The target was a SpoVG family protein from Eubacteriales.

Target sequence: MATTVAARIDRLNNDDSKTKAYATLTINDAFAIHGVRLIQGKNGLFASMPSRTVTNEQGETEYVPFANPITKEASDAVRTCLVNAYNEAVEAQSEFNDMLNSDIEEVPDEEEPLTQSM

Starting nanobody, numbered sequentially along the chain: QVQLVESGGGSVQAGGSLRLSCAASGVTSAIEAMGWFRQAPGKQREFVAAIDLVKRRTYYADSVKGRFTITRDNAKNTMYLQMDSLKPEDTAVYYCNALVRIGPGKYDYYWGQGTQVTVSS

Structure prediction before any mutation:
């Protein structure tokens, strides 16, 4: 049986870090993996699973994921759904920003931040 | 950090009403705008309504003008969407969004997990 994955973006990050977004994955409509990050690498965006750190025998820090895809098909599905969700969220947020910075009004020109009657 | 939790979704017959809530928690003093988007199956996420807390203005998509009203209760850090005269085409998952200032001209964007609204004929 094929594994289904879905993603939603919880936060778009605009600091200077490589982390572009935080997301939640849903596996088979039954399990959620929180704290997934979408990271800008040199070869494009990739998913970073929630992880713990350990120190190896050489004293180097290693990251051990709490959950991860274990087949190429699952890895590709996770990356694809995360990138698609990311692009959709960025587009929506760009539209939101453009609306807020515009002097062009979609509704009557009233300064009533709590309620507006049509 | 800001967290957004939507509630108030459900099923209603055409012509009915629902009130969605988006509760914000965490470091909410830096929130400068909040809004609602929706996504129907197989469609792109689309803008519904917004409130600019700095300019004190509200915005609505043409498809919802006159039927939906966005408000905010500052004491509770909660935004509401009153949805009246609902139509089957309003069926979607509704997401709240917040624009949080992190520096001069720089913003982080937070999204809730969504709440389902279903309008039957």
């Amino acid at each position: 049986m094929a594994t289904t994955v879905a993603a939603r973006i919880d936060r778009l990050n605009n600091d200077d870090s490589k982390t572009k977004a935080y997301a939640t994955l849903t596996i088979n409509d039954a399990f959620a993996i929180h704290g997934v990050r979408l990271i800008q690498g040199k070869n494009g965006l990739f998913a970073s699973m929630p992880s713990r750190t350990v120190t190896n025998e050489q004293g180097e820090t290693e990251y051990v994921p709490f959950a991860n895809p274990i087949t190429k098909e699952a890895s590709d599905a996770v990356r694809t759904c995360l990138v698609n969700a990311y692009n959709e969220a960025v587009e929506a947020q760009s539209e939101f920003n453009d609306m807020l910075n515009s002097d062009i009004e979609e509704v009557p020109d009233e300064e009533e931040p709590l309620t507006q009657s049509m | 950090q800001v967290q957004l939790v939507e509630s108030g979704g459900g099923s209603v017959q055409a012509g009915g009403s629902l009130r969605l809530s988006c509760a914000a928690s965490g470091v909410t003093s830096a929130i400068e705008a909040m809004g609602w988007f929706r996504q129907a199956p197989g469609k792109q996420r689309e803008f519904v309504a917004a409130i600019d807390l700095v300019k004190r203005r509200t915005y609505y998509a043409d498809s919802v003008k006159g039927r939906f009203t966005i408000t905010r209760d500052n004491a509770k850090n909660t935004m509401y969407l009153q949805m009246d005269s609902l139509k089957p085409e309003d069926t979607a998952v509704y997401y709240c969004n917040a624009l949080v200032r992190i520096g001069p001209g720089k913003y982080d964007y937070y999204w809730g997990q969504g709440t389902q609204v279903t309008v039957s004929s």

All structures and binding effects described here came from modelling, and none is an experimental result.

The first variant changed the nanobody's alanine 33 to methionine and glycine 35 to tryptophan, and it underperformed the starting sequence in silico by a wide margin. In CDR1, Ala33 had rested against the target's Phe96, and Gly35 had grazed the same ring. The variant had no reliable pose, possibly because the added bulk filled the space Phe96 needed.

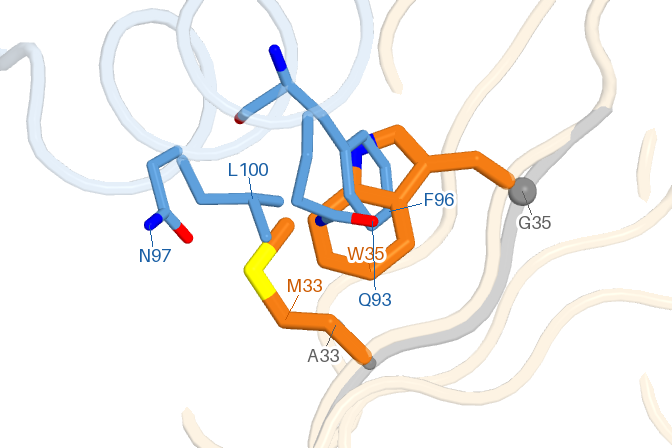
Alanine 33 to methionine and glycine 35 to tryptophan, overlaid on the earlier pose near target Gln93, Phe96, Asn97 and Leu100, with old side chains gray, new ones orange and target residues blue. Each close-up shows one of several predicted models, with close polar atoms joined by dashes; the text follows the consensus of the predictions, so the two can differ.

Leucine 99 to phenylalanine, in CDR3, was predicted to be deleterious. Leu99 had lightly touched Gln93, Phe96, Asn97 and Leu100 on the target's helix. No dependable binding mode emerged with Phe99, suggesting that a rigid ring fitted this spot poorly.

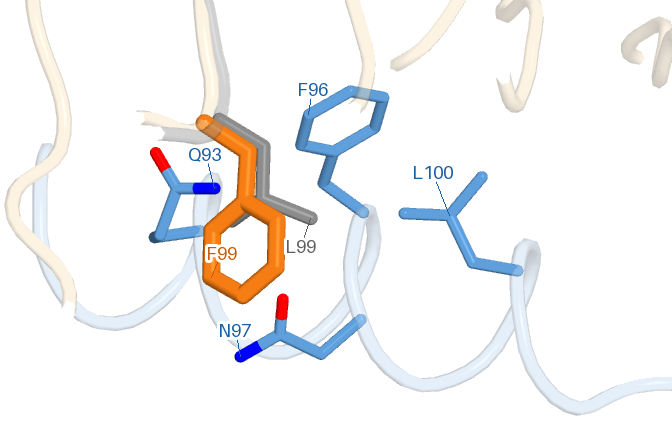
Leucine 99 to phenylalanine beside target Gln93, Phe96, Asn97 and Leu100.

Combining threonine 58 to tyrosine with tyrosine 110 to isoleucine gave a variant that underperformed in silico. Thr58 in CDR2 had no stable target contact, whereas Tyr110 in CDR3 had packed against the target's Arg11 and hydrogen-bonded to it. The pose became uncertain. Losing the tyrosine was a plausible cause, though neither substitution was tested alone.

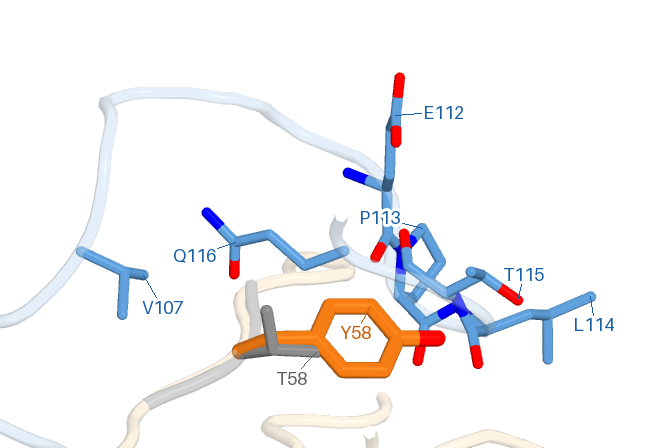
Threonine 58 to tyrosine, overlaid on the earlier pose near target Val107 and Glu112 to Gln116.

Arginine 57 to lysine with asparagine 97 to isoleucine was predicted to be neutral, so the parent sequence was retained. In CDR2, position 57 traded a faint contact with the target's Asp103 for one with Glu105. In CDR3, Ile97 still packed on target Phe96 but lacked asparagine's hydrogen bond to Gln93, which therefore seemed dispensable. The nanobody's Phe47 gained packing on Glu95, while its Tyr109 lost packing on target Asn97.

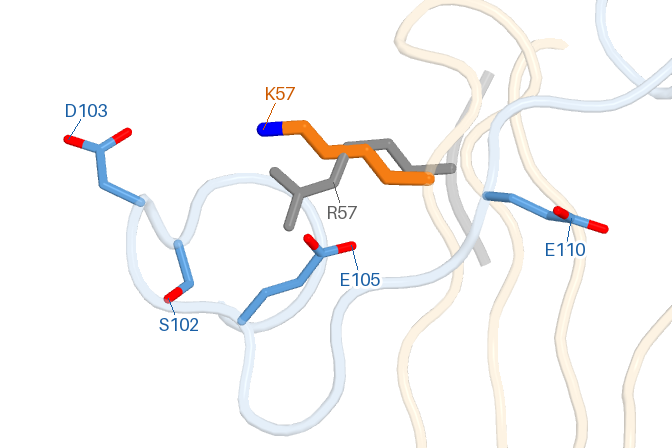
Arginine 57 to lysine near target Ser102, Asp103, Glu105 and Glu110.

A variant carrying lysine 106 to glycine and tyrosine 110 to histidine fell far short of the parent sequence in silico and could not be placed with confidence. Glycine removed the side chain that had formed a salt bridge with the target's Asp16, and histidine may not have reproduced tyrosine's contacts with Arg11. Either CDR3 change could have been responsible.

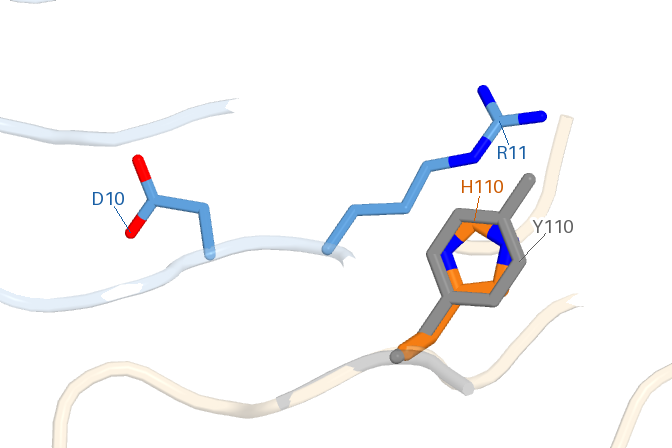
Tyrosine 110 to histidine beside target Asp10 and Arg11.

Alanine 33 to serine, together with arginine 57 to lysine, was predicted to be strongly deleterious, and no clear pose was found. Arg57 had only brushed the target's Asp103, and lysine had been tolerated there in the neutral variant. Suspicion therefore fell on Ser33, whose hydroxyl may have been a poor neighbour for the nonpolar ring of target Phe96.

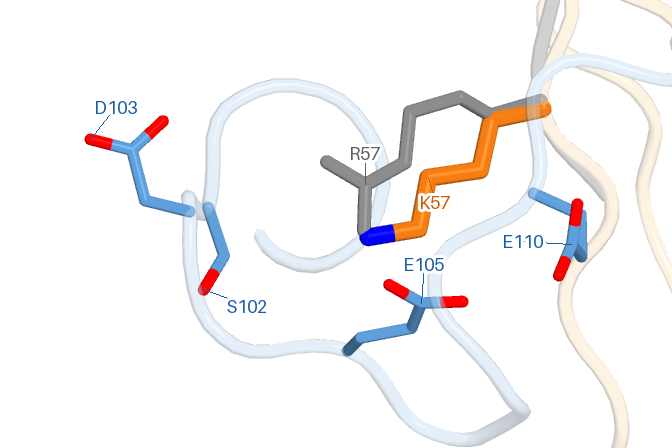
Arginine 57 to lysine, overlaid on the earlier pose near target Ser102, Asp103, Glu105 and Glu110.

With glycine 35 to tyrosine and tyrosine 110 to histidine, the nanobody underperformed badly in silico. It had no credible pose. A ring at position 35 could have crowded the target's Phe96, and the tyrosine that had engaged Arg11 was gone, so the two effects could not be separated.

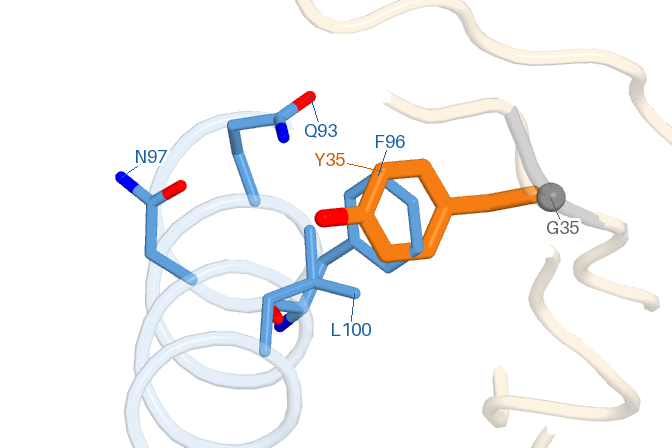
Glycine 35 to tyrosine, overlaid on the earlier pose near target Gln93, Phe96, Asn97 and Leu100.

Pairing glycine 35 to arginine with tyrosine 109 to isoleucine was predicted to be deleterious. Tyr109 in CDR3 had made a backbone-to-backbone hydrogen bond with the target's Leu12, packed on Leu12, Asn14, Gln93 and Asn97, and hydrogen-bonded to Asn97. The variant adopted a different pose, in which Ile109 paired with the backbone of target Asp10 and Arg35 grazed Ala92 instead of Phe96. Bulk at position 35 or the lost tyrosine contacts may have dislodged the original arrangement.

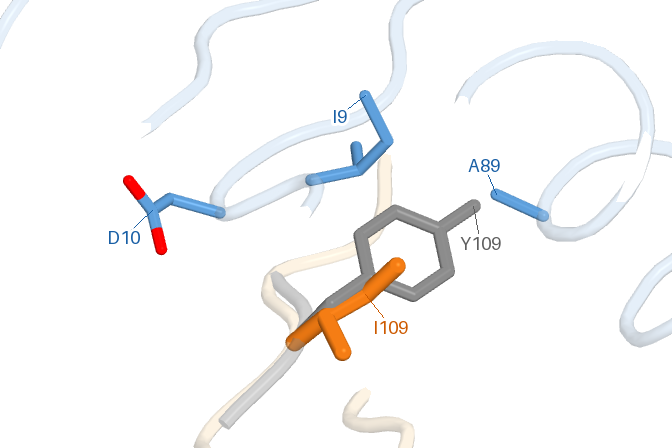
Tyrosine 109 to isoleucine near target Ile9, Asp10 and Ala89, with the old binder overlaid on the new pose.

On its own, asparagine 97 to arginine underperformed severely in silico. The nanobody's Asn97 had lain against target Phe96 and hydrogen-bonded to Gln93, and with arginine no trustworthy pose remained. Since isoleucine had been tolerated, arginine's length and charge were likelier problems than the missing hydrogen bond.

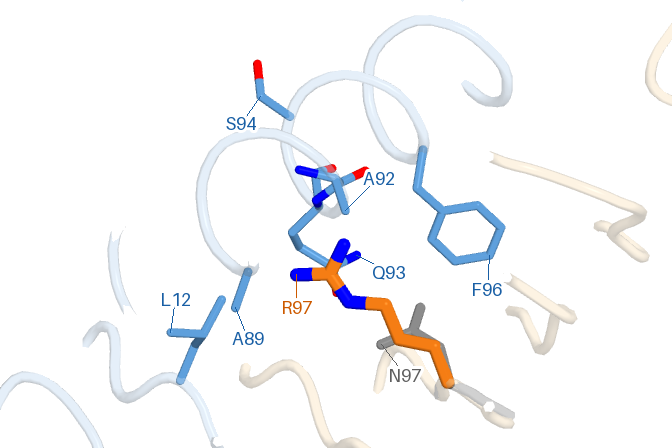
Asparagine 97 to arginine, overlaid on the earlier pose near target Leu12, Ala89, Ala92, Gln93 and Phe96.

Two CDR3 substitutions, leucine 99 to lysine and isoleucine 102 to lysine, were together predicted to be beneficial, and this variant became the parent sequence. Lys99 replaced leucine's glancing contacts with a hydrogen bond to the target's Asn97. Ile102 had only skimmed target Asp15, but Lys102 formed a salt bridge with it, despite lying near the like charge of Arg11. The nanobody's Tyr59 and Tyr107 also gained hydrogen bonds to the backbones of Leu100 and Asn14, respectively. Both flexible lysines apparently reached polar partners, though their separate contributions were unknown.

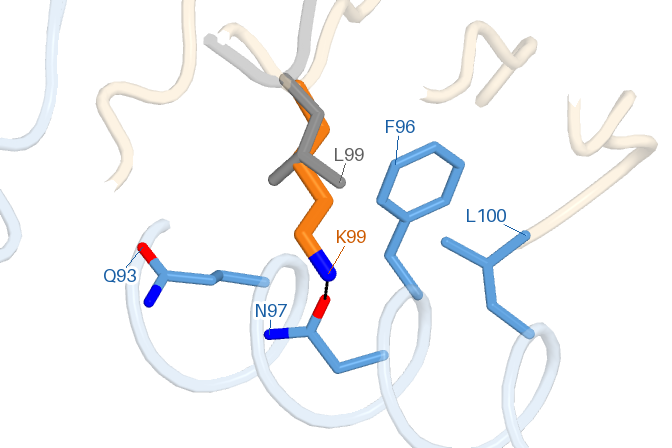
Leucine 99 to lysine beside target Gln93, Phe96, Asn97 and Leu100.

Methionine 34 to glutamate, in CDR1, outperformed the new parent sequence in silico and was carried forward. Both residues made only marginal contact with the target's Phe96, so the local contacts did not explain the gain. The effect may have been indirect: the nanobody's Arg57 exchanged packing on Glu105 for a salt bridge with Asp103, and its Asp108 gained a hydrogen bond to the backbone of Asn14.

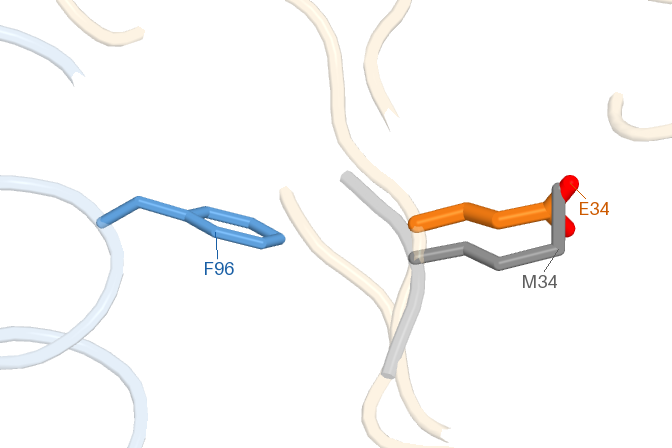
Methionine 34 to glutamate near target Phe96.

Next came arginine 56 to lysine with tyrosine 109 to arginine, a pair predicted to be highly deleterious. Arg56 in CDR2 had made no lasting contact. Tyr109 had paired with the backbone of target Leu12, packed on Gln93, Phe96 and Asn97, and hydrogen-bonded to Asn97. The variant lacked a well-defined pose, perhaps because a charged group was unsuited to that packed site.

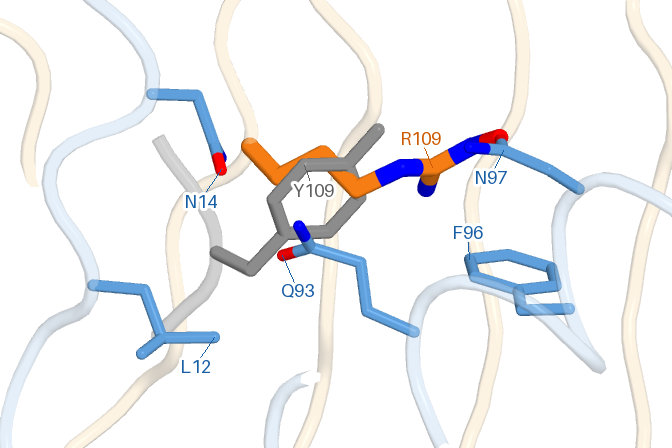
Tyrosine 109 to arginine among target Leu12, Asn14, Gln93, Phe96 and Asn97.

The variant with aspartate 108 to leucine and tyrosine 109 to methionine outperformed the parent sequence in silico and replaced it. In CDR3, Leu108 gave up aspartate's hydrogen bond to the backbone of target Asn14 and packed on Arg11 and Asn13. Met109 lost the contacts with target Asn97 but kept the Leu12 backbone bond and the packing on Gln93 and Phe96. The nanobody's Phe47 gained packing on Phe96, as did Lys102 and Lys106 on Asp15. Nonpolar packing seemed to more than offset the lost hydrogen bonds, although neither substitution could be credited alone.

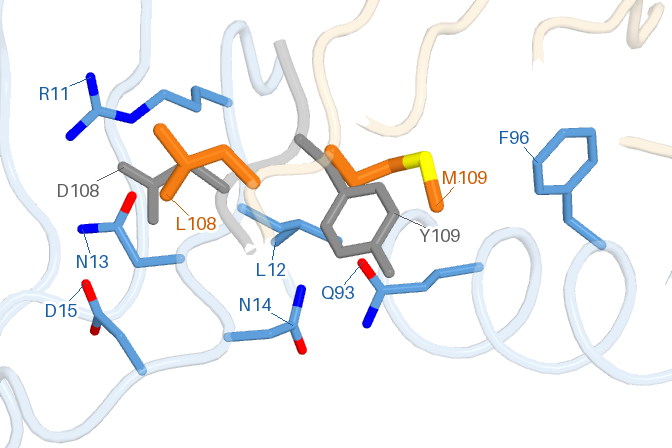
Aspartate 108 to leucine and tyrosine 109 to methionine beside target Arg11 to Asp15, Gln93 and Phe96.

Threonine 58 to isoleucine plus tyrosine 110 to lysine underperformed by a large margin in silico, leaving the pose unresolved. Thr58 still had no regular partner, while Tyr110 had packed on the target's Arg11. Lysine there would have put a positive charge next to another. Every variant replacing Tyr110 had done poorly, though always with a second substitution.

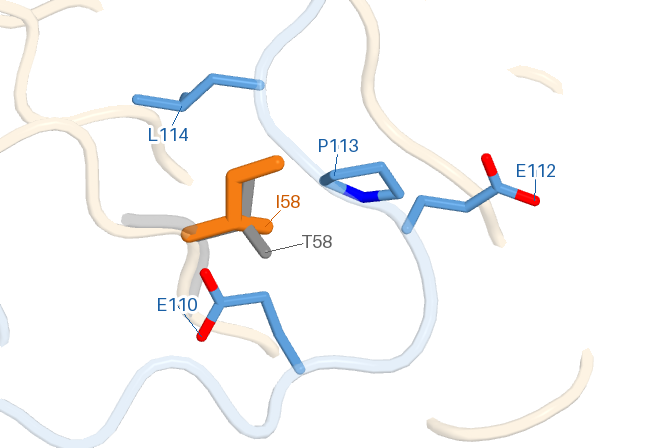
Threonine 58 to isoleucine, overlaid on the earlier pose near target Glu110, Glu112, Pro113 and Leu114.

The combination of alanine 50 to tyrosine and lysine 102 to histidine was predicted to be markedly deleterious. Ala50 in CDR2 had packed on the target's Phe96, and Lys102 had formed a salt bridge with Asp15. No convincing pose was obtained. Tyrosine may have crowded Phe96, and a mostly uncharged histidine would be a poor substitute in the salt bridge.

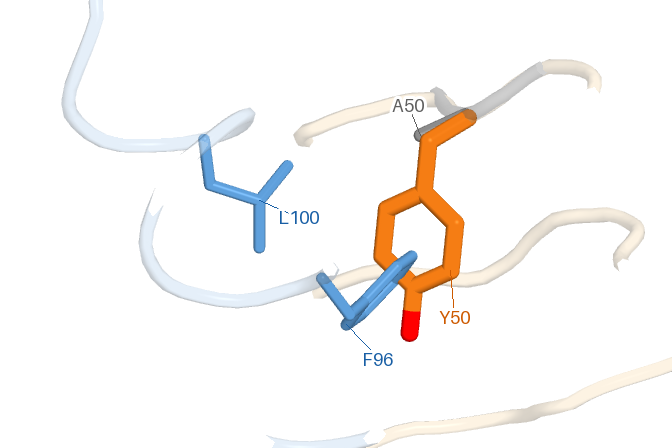
Alanine 50 to tyrosine, overlaid on the earlier pose near target Phe96 and Leu100.

When aspartate 52 to methionine was combined with tyrosine 107 to glutamine, the variant greatly underperformed in silico. Met52 in CDR2 packed on the target's Leu100, as aspartate had. In CDR3, Tyr107 had paired with the backbone of target Asn14, packed on Asn14 and Gln93, and hydrogen-bonded to Asn97, whereas Gln107 only brushed Asn14. The pose shifted, and the nanobody's Arg45, Lys55 and Tyr59 lost hydrogen bonds to Glu88, Leu100 and Asp103, respectively. The missing tyrosine was the likelier cause.

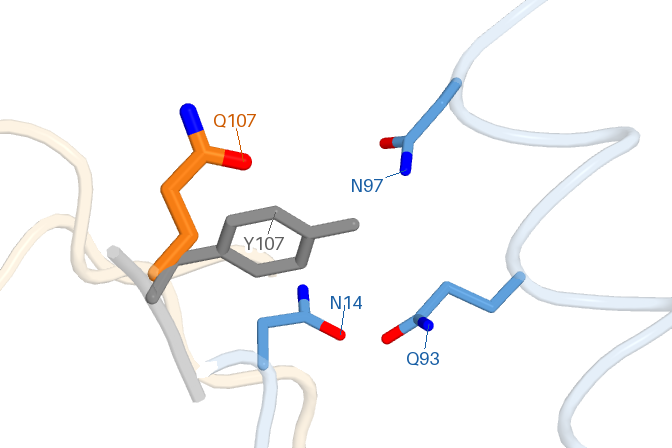
Tyrosine 107 to glutamine beside target Asn14, Gln93 and Asn97.

The best design carried five substitutions: methionine 34 to glutamate, leucine 99 to lysine, isoleucine 102 to lysine, aspartate 108 to leucine and tyrosine 109 to methionine. It far outperformed the starting nanobody in silico, with a confidently modelled interface.

Final sequence: QVQLVESGGGSVQAGGSLRLSCAASGVTSAIEAEGWFRQAPGKQREFVAAIDLVKRRTYYADSVKGRFTITRDNAKNTMYLQMDSLKPEDTAVYYCNAKVRKGPGKYLMYWGQGTQVTVSS

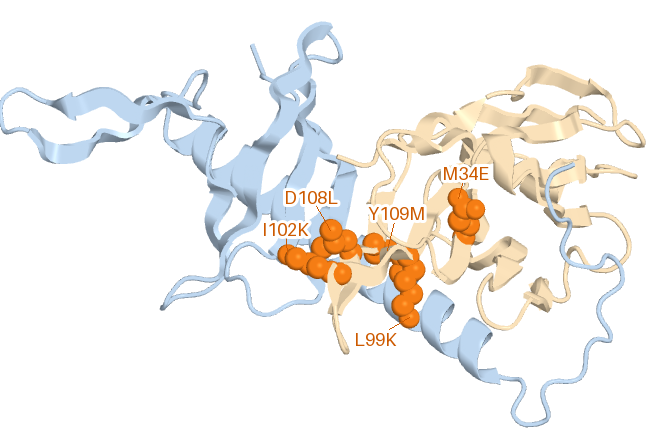
The final complex, with the target pale blue, the nanobody pale orange and side chains that differ from the start as orange spheres.

The predictions favored a binder that enclosed the target's helical Phe96 without crowding it. That meant small residues at nanobody positions 33, 35 and 50, framework phenylalanines at 37 and 47, and a compact, uncharged residue at 97. Along the target's strand, the nanobody's Tyr107, Met109 and Trp111 paired with the backbones of Asn14, Leu12 and Asp10 while their side chains packed on the helix, and Leu108 and Tyr110 lay against Arg11.

Positive side chains were favored opposite the acidic loops, with Lys102 and Lys106 meeting target Asp15 and Asp16, and Lys55 and Arg57 meeting Asp103. Lys99 supplied a hydrogen bond to target Asn97, and Glu34 was preferred for unclear reasons. On evidence mostly from paired substitutions, the predictions argued against bulk at positions 33, 35 and 50, serine at 33, phenylalanine at 99, arginine at 97 or 109, and replacing Tyr107, Tyr110 or the lysines at 102 and 106.